Biochemist: The target is the HTH cro/C1-type domain-containing protein from Actinomycetes, possibly one domain of it, and the binder is a nanobody.
Target sequence: MDTTDQYTQEEIPLSPKGIGTWVRKRRQTLSITQQELATSTNVSRQAIARLEKGSPDVRLSTALDAIQALRGQGNGA
Starting nanobody: DVQLQASGGGSVQAGGSLRLSCVASQNSSSPSHTGWYRQVPGSQRERVALISDRFTFPAGSVEGRFTISRDNAKNSIYLQMNNLKPEDSAVYYCRAEFGRLYWGQGTQVTVSS

Computed backbone of the complex, before any changes:
Amino acid sequence: MDTTDQYTQEEIPLSPKGIGTWVRKRRQTLSITQQELATSTNVSRQAIARLEKGSPDVRLSTALDAIQALRGQGNGA
Amino acid sequence: DVQLQASGGGSVQAGGSLRLSCVASQNSSSPSHTGWYRQVPGSQRERVALISDRFTFPAGSVEGRFTISRDNAKNSIYLQMNNLKPEDSAVYYCRAEFGRLYWGQGTQVTVSS
């Protein structure tokens, strides 16, 4: 049994590059484009691109909204 | 295991409407993401619309025509499809993520001109 069952959404690294990599991988797993994520979270596509590259000057609200949109509420705890 | 039951497909003329439903058979929690994908023979499945919390992700080709919604009390999601076009003809699959990905059986949508 392989542990590559695609992706666990419970582990988000707490660094700009870690968050950016997680966002990109999760978005691709869901087949969501950068533009679609930007539209859903009400930011520009360029803001999503900067977030995914791990830019340290991305607004916290942008990062948190993207994470919430892509992580979801799977364990309603 | 979770089983997803999709329904609501059928044949309509272009410009018509259909509403797809997908019911999860059992779960003790809400899914993280749920939504609809579609596939025509010879192509990969493509995302039609996903919903997560307060966020929705309609594909550009269906934006403004299709609306995804969720009723957590009934463990159901819906896809309201308006102004249907022949290119919307496909098998539609619901998908849900409850820790793992689950797919429903397909339901055929056929739009004639």
């Amino acid at each position: 049994m392989d542990t590559t069952d695609q992706y666990t959404q419970e582990e988000i690294p707490l660094s700009p590059k870690g968050i950016g990599t997680w966002v990109r991988k999760r978005r691709q797993t869901l087949s969501i484009t950068q533009q679609e994520l930007a539209t859903s979270t009400n930011v520009s596509r360029q803001a999503i691109a900067r977030l995914e590259k791990g830019s340290p000057d991305v607004r916290l609200s942008t990062a948190l909204d993207a994470i919430q949109a892509l992580r979801g509420q799977g364990n309603g705890a | 295991d979770v089983q997803l039951q999709a329904s609501g497909g059928g044949s309509v003329q272009a410009g018509g409407s259909l509403r797809l439903s997908c019911v999860a058979s059992q779960n003790s929690s809400s899914p993280s993401h749920t939504g609809w994908y579609r596939q025509v023979p010879g192509s990969q499945r493509e995302r039609v619309a996903l919903i997560s919390d307060r966020f929705t992700f309609p594909a550009g080709s269906v934006e403004g025509r299709f609306t995804i919604s969720r009723d957590n009390a009934k463990n159901s999601i819906y896809l309201q499809m308006n102004n249907l076009k022949p290119e919307d003809s496909a098998v539609y699959y619901c998908r849900a993520e409850f820790g793992r990905l689950y797919w429903g059986q397909g339901t055929q949508v056929t739009v004639s001109s």
Residues are counted straight along each chain. Every structure and binding effect discussed here is a model's prediction, not an experimental finding. The first design carries S29F+P31R+H33K, all in CDR1. What do these mutations do?

Structural biologist: The design is inferior to the parent by the score. In the parent, the binder's H33 hydrogen-bonds to the target's R26 and to the backbone of A69 and L70, and packs against L30, L70 and R71. P31 only grazes G74 and Q73, and S29 has no lasting contact. The model finds no reliable placement for the triple mutant, so its contacts can't be read. One plausible problem is K33, which puts a positive charge near R26 and R71. The parent stays.

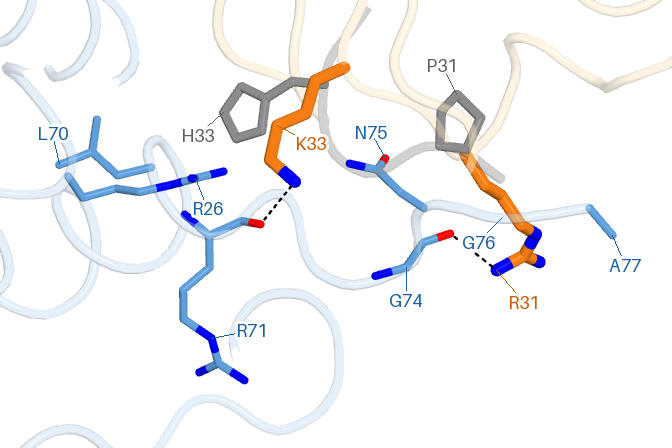
Close-up of H33K and P31R, with the old side chains in gray, the new ones in orange and target residues, including R26, L70 and R71, in blue. Here and below, any dashes link polar atoms that lie close in one sampled model; the text counts only contacts that most of the models share.

Biochemist: P31R also comes with F57R, in CDR2. What happens when F57, which is large and apolar, becomes charged?

Structural biologist: Predicted affinity is essentially unchanged. F57 packs on the target's I32, L37, S40 and A69, whereas R57 only brushes E36 and T39, and R31 holds nothing steadily. The binder shifts on the target: R54 now packs on A69 and F55 on I32, while H33 loses some of its contacts. Those gains may offset the losses. The parent is kept.

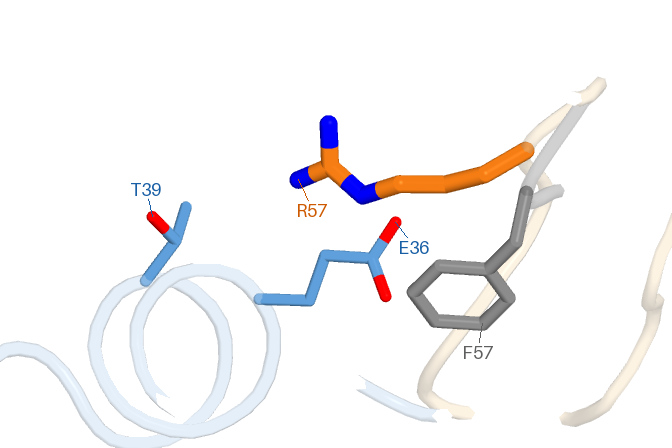
Close-up of F57R, with the old binder laid onto the new pose, near the target's E36 and T39.

Biochemist: Next is S32W+T56L, one mutation in CDR1 and one in CDR2. Does a large aromatic at 32 find a partner?

Structural biologist: It finds one, yet the design ranks level with the parent. S32 sits against the target's G72, while W32 packs on Q73 instead. At 56, the hydrogen bond to S40 comes from the binder's backbone, so it survives the change to leucine. L50 loses its packing on I32. One contact is largely traded for another, and neither mutation is carried forward.

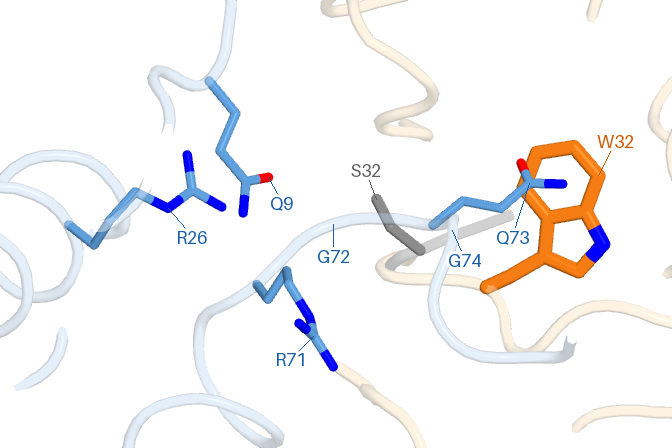
Close-up of S32W, with the target's Q9, R26, R71, G72, Q73 and G74.

Biochemist: P31M+F98L pairs CDR1 with CDR3. F98 has no lasting contact in the parent, so does either mutation matter?

Structural biologist: Computed binding goes up, and both mutations join the parent. The contacts don't explain why. Neither M31 nor L98 touches the target steadily, and Y37 loses its hydrogen bond to the backbone of L30 while L50 loses its packing on L30 and I32. Any benefit may lie within the nanobody itself, but the model doesn't show that, or which mutation is responsible.

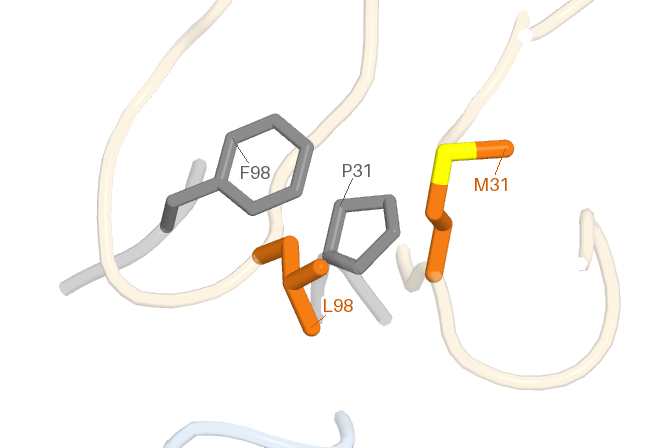
Close-up of P31M and F98L, where no target residue is close enough to be drawn.

Biochemist: On that new parent, F57W enlarges the CDR2 aromatic and E97K reverses a charge in CDR3. How does the pair fare?

Structural biologist: It is computed to be strongly unfavorable. The parent's E97 forms a salt bridge with the target's R26, and F57 packs on I32, L37, S40 and A69. With both changed, the model no longer settles on a binding pose. K97 would set like charges against each other at R26, a likely contributor, although W57 can't be cleared. The parent stands.

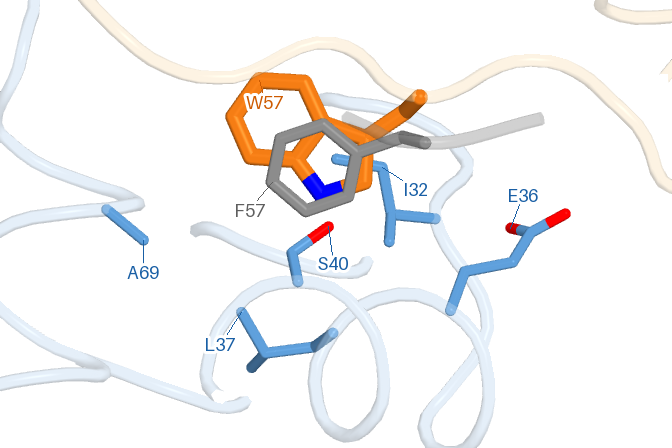
Close-up of F57W, with the target's I32, E36, L37, S40 and A69.

Biochemist: What about F55H in CDR2 with G99D in CDR3?

Structural biologist: That design ranks lower. F55 packs on the target's T41, D65, Q68 and A69; H55 keeps A69 and adds S40 but leaves the other three. D99 merely grazes Y7. Elsewhere, D53 loses its hydrogen bond to Q68 and R54 its salt bridge with D65, despite a few new contacts from S30, L50 and S52. Histidine is more polar than phenylalanine, which may suit A69 less well. Neither mutation is kept.

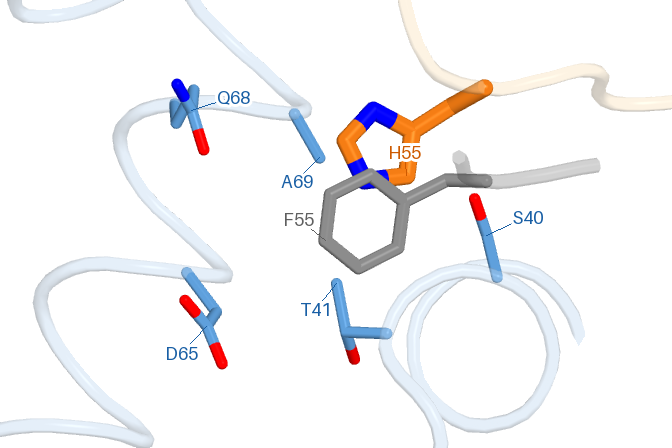
Close-up of F55H, with the target's S40, T41, D65, Q68 and A69.

Biochemist: Now S28V in CDR1 joins R54L and F57L in CDR2. R54 has that salt bridge with D65, so what does losing it cost?

Structural biologist: Whatever it costs, the design as a whole is superior by the score, and all three mutations are carried forward. L54 gives up D65 and packs on the target's Q68. L57 still packs on I32, and now on E36, while V28 makes no steady contact. The pose shifts, L50 regains I32, and R95 hydrogen-bonds to the backbone of T29. Leucine at 57 keeps an apolar side chain against I32, which may help, but the three effects aren't separated.

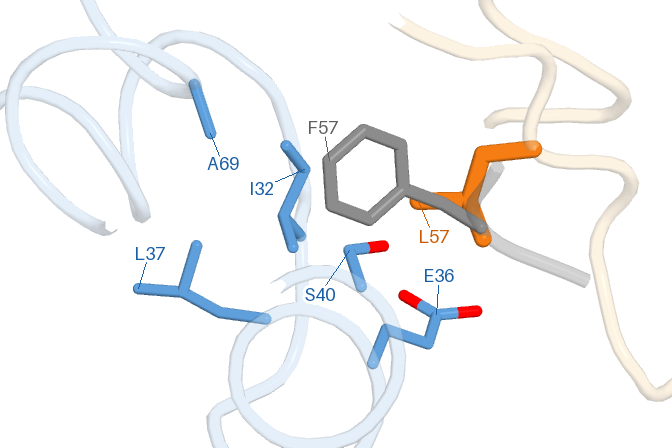
Close-up of F57L, with the target's I32, E36, L37, S40 and A69.

Biochemist: F55V trims CDR2 and R95N shortens a CDR3 side chain. Does the new parent tolerate them?

Structural biologist: Not by the prediction: computed binding goes down. V55 still packs on the target's A69, as F55 does. N95, however, loses R95's hydrogen bond to the backbone of T29, perhaps because asparagine is shorter. R100 also loses its contacts with D5, and L101 its packing on T8. The contact losses lie in CDR3, though the pair doesn't prove that R95N is to blame. The parent remains.

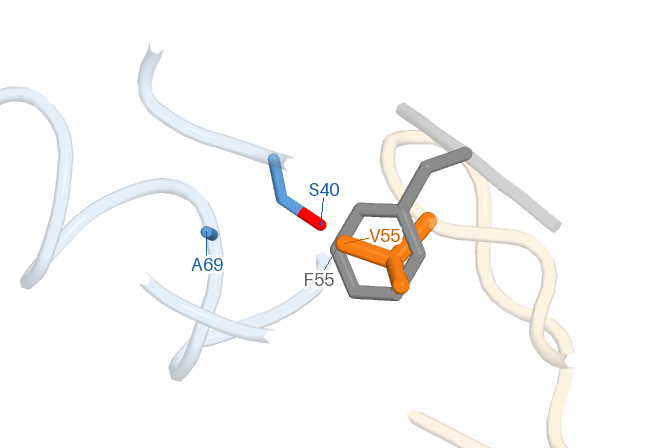
Close-up of F55V, with the target's S40 and A69.

Biochemist: H33F+F55I changes CDR1 and CDR2 together. H33 still hydrogen-bonds to the backbone of A69, and phenylalanine can't do that through its side chain. Is that a problem?

Structural biologist: Apparently not, since predicted affinity is higher. F33 gives up that bond and the packing on R71, but keeps the target's L30 and L70 and adds G72. I55 holds on to A69. An apolar aromatic plausibly suits the two leucines better than histidine does, though I55 may share the credit. Both mutations enter the parent.

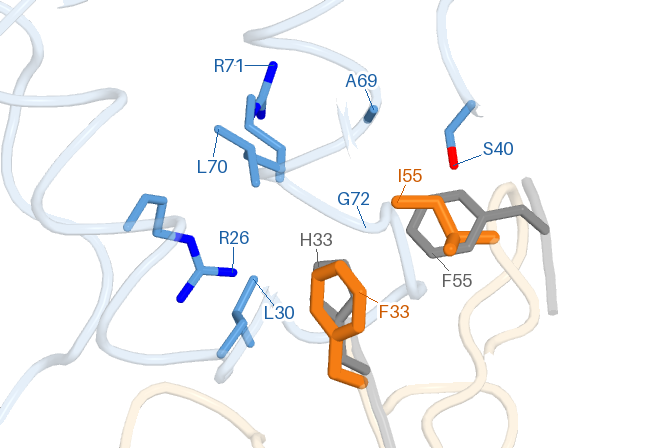
Close-up of H33F and F55I, with target residues including L30, A69, L70 and G72.

Biochemist: Then come two small changes, S29D in CDR1 and G99S in CDR3. What do they do?

Structural biologist: Together they rank far lower. S29 lightly touches the target's G74 and N75, and D29 loses even that. G99 matters more in the contacts: its backbone makes two hydrogen bonds with T8, one to the backbone and one to the side chain. S99 only grazes T8, and R100 loses its packing on Y7. Glycine's lack of a side chain may be what allows the close backbone approach. The parent is unchanged.

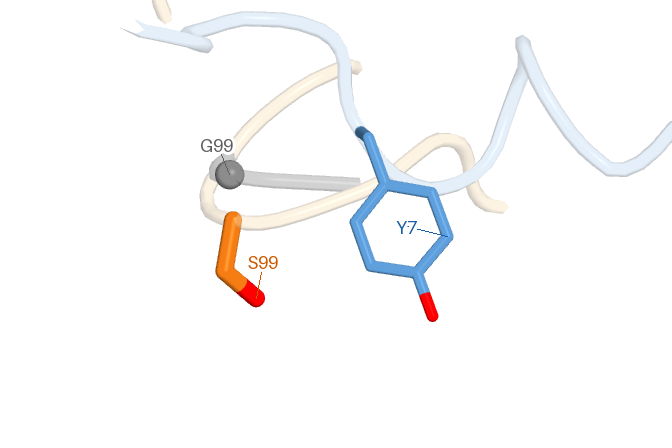
Close-up of G99S, with the target's Y7.

Biochemist: L50Y puts a larger, more polar side chain in CDR2, and E97G removes the CDR3 acid. What is the result?

Structural biologist: Computed binding drops sharply. In the parent, L50 packs on the target's I32, while E97 bonds to T8, packs on it and pairs with R26. The model can't place this variant dependably, so there are no new contacts to compare. Glycine has no charge to offer R26, which may account for part of the loss; Y50's share is unknown. Neither mutation is adopted.

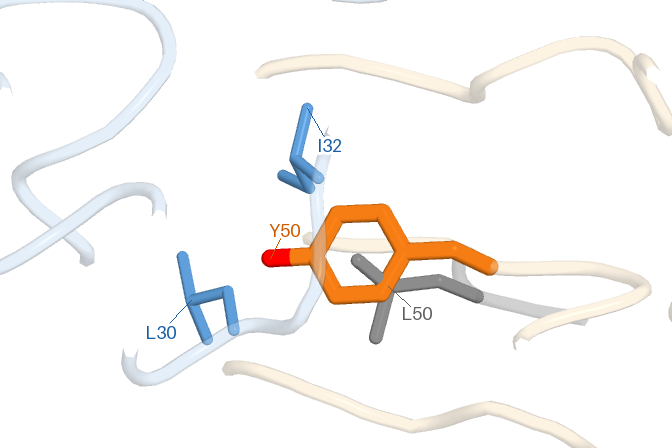
Close-up of L50Y, with the target's L30 and I32.

Biochemist: S32N, L54A and R100L touch all three CDRs. Does asparagine gain anything at 32?

Structural biologist: It gains a hydrogen bond to the backbone of the target's R71, but the design is still inferior by the score. A54 only skims the surface where L54 packs on Q68 and Q73, and L100 loses R100's packing on Q6 and Y7. E97 and G99 also lose bonds to T8. Alanine's small size may explain the weaker hold at 54, but the three mutations can't be ranked. The parent stays.

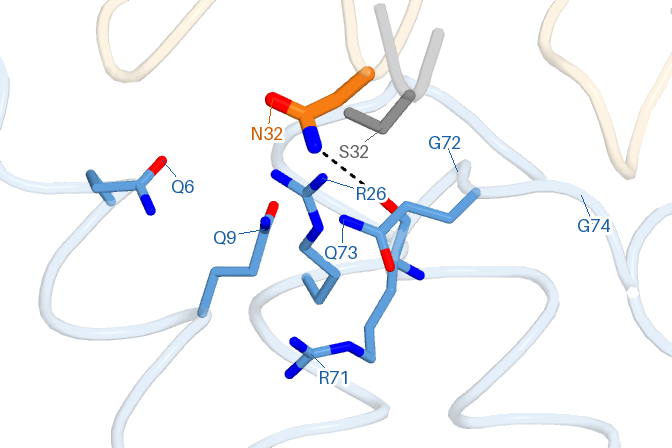
Close-up of S32N, with target residues including Q6, Q9, R26, R71, G72 and Q73.

Biochemist: S29L in CDR1 comes with S52D+D53N in CDR2. How does the region around G72 and Q73 respond?

Structural biologist: It gains hydrogen bonds, yet the design is computed to be far less favorable. The backbone of L29 bonds to the target's Q73, D52 bonds to that residue's backbone, and N53 to its side chain. But N53 loses the backbone pairing D53 has with G72, the pose shifts, and R95 and E97 lose their bonds to T29 and T8. The new bonds perhaps come at the expense of the CDR3 contacts. None of the three is kept.

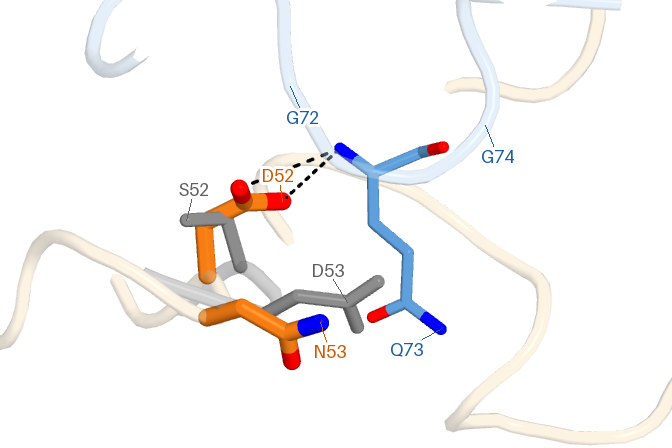
Close-up of D53N and S52D, with the target's G72, Q73 and G74.

Biochemist: F33L, S52H and E97L leave position 33 apolar but remove the acid at 97. Is that enough to hold the interface?

Structural biologist: No, the design ranks far below the parent, and the model offers no trustworthy pose. What's at stake is F33 on the target's L30, L70 and G72, S52 on G72, and E97 with T8 and R26. Leucine can't form a salt bridge with R26, a reasonable suspect, but the other two changes may matter as well. The parent holds.

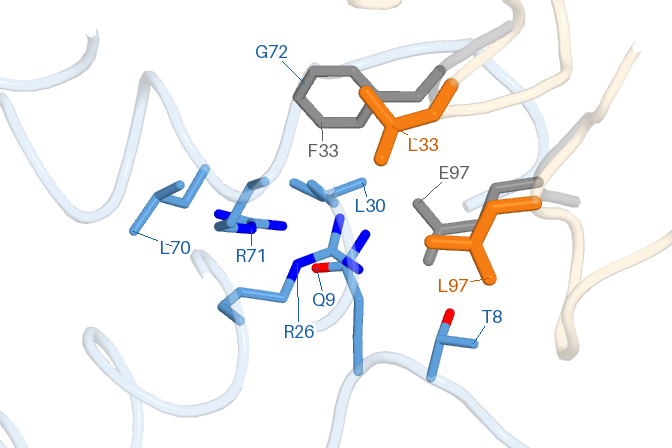
Close-up of F33L and E97L, with the variant laid onto the earlier design's pose, near target residues including T8, R26, L30 and L70.

Biochemist: S32Y+F33V+S52A leaves E97 alone. Does the interface survive?

Structural biologist: Predicted affinity is again much lower, with no dependable pose to examine. In the parent, S32 and S52 both pack on the target's G72, and F33 covers L30, L70 and G72. Valine is smaller than phenylalanine and not aromatic, so it may cover the leucines poorly. Y32 and A52 can't be ruled out, and all three mutations are dropped.

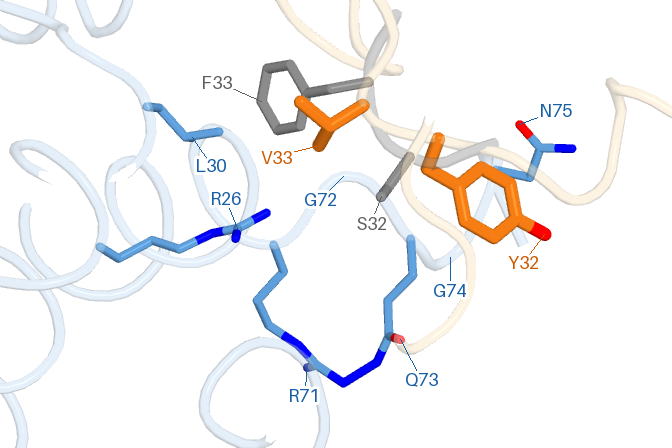
Close-up of F33V and S32Y, with target residues including R26, L30, R71, G72 and Q73.

Biochemist: L50I is a subtle CDR2 change, while L101E puts a charge in CDR3. What do the two do together?

Structural biologist: They rank lower. I50 still packs on the target's I32, but E101 loses L101's packing on T8. R95 loses T29, and E97 loses T8. Swapping an apolar side chain for a charged one at 101 is the likelier cause, as the contact at 50 is retained. The parent is unchanged.

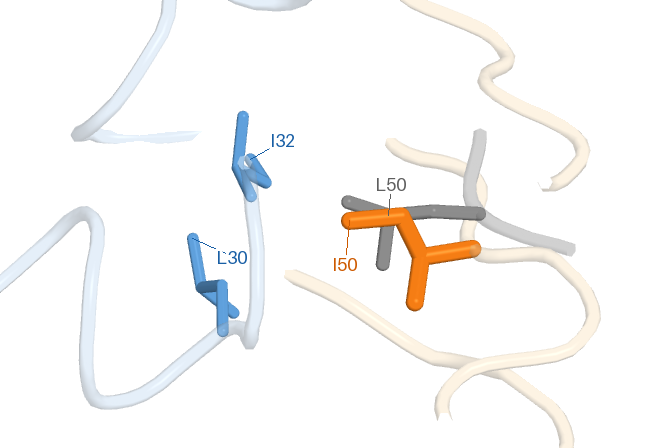
Close-up of L50I, with the target's L30 and I32.

Biochemist: E97D keeps the negative charge, with G99Q and R100I beside it in CDR3. Is charge alone sufficient at 97?

Structural biologist: Not in this combination, which is far inferior by the score. D97 keeps the salt bridge with the target's R26 but loses T8, perhaps because aspartate is shorter. Q99 loses both backbone hydrogen bonds to T8, and I100 only grazes T4 and Y7. New contacts from S32 to R26 and I55 to S40 don't make up for this. The mutations are not carried forward.

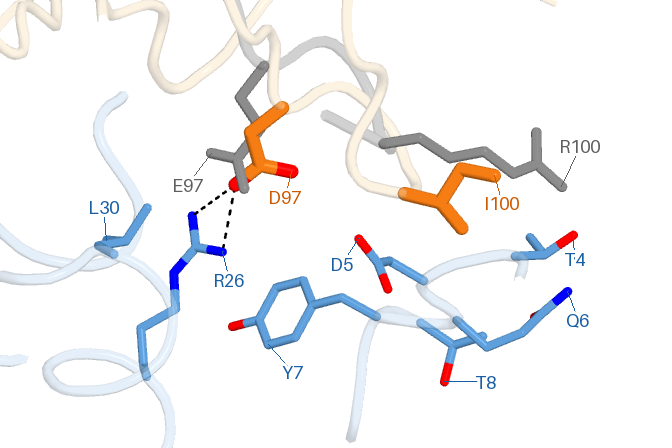
Close-up of E97D and R100I, with target residues including T4, Q6, Y7, T8 and R26.

Biochemist: So which design ranks highest overall?

Structural biologist: The one with H33F+F55I, which also carries P31M+F98L and S28V+R54L+F57L. It ranks far above the starting nanobody.
Best design: DVQLQASGGGSVQAGGSLRLSCVASQNVSSMSFTGWYRQVPGSQRERVALISDLITLPAGSVEGRFTISRDNAKNSIYLQMNNLKPEDSAVYYCRAELGRLYWGQGTQVTVSS

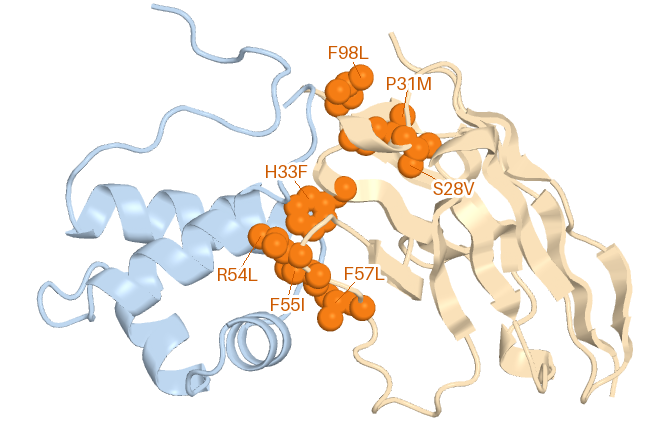
The whole final complex, with the target in pale blue, the binder in pale orange and the side chains that differ from the start as orange spheres.

Biochemist: What, then, does this target want from a binder?

Structural biologist: The predictions favor an apolar center flanked by a precise CDR3. At 33, phenylalanine suits the target's L30 and L70; designs with lysine, leucine or valine there all rank lower. Leucine at 50 and 57 faces I32, leucine at 54 packs on Q68 and Q73, and isoleucine at 55 meets A69.

In CDR3, glutamate at 97 is the best supported choice, reaching both R26 and T8: designs with lysine, glycine, leucine or aspartate all fall far behind. Keep glycine at 99 for its backbone bonds to T8, arginine at 95 for T29 and at 100 for Q6 and Y7, and leucine at 101. Near G72, leave S52 and D53 alone; S32 has yet to be bettered.

Avoid positive charge near R26, and don't count hydrogen bonds alone, since a design can gain several and still rank far lower. Most of these mutations were tested in company, so the lessons for single positions remain tentative.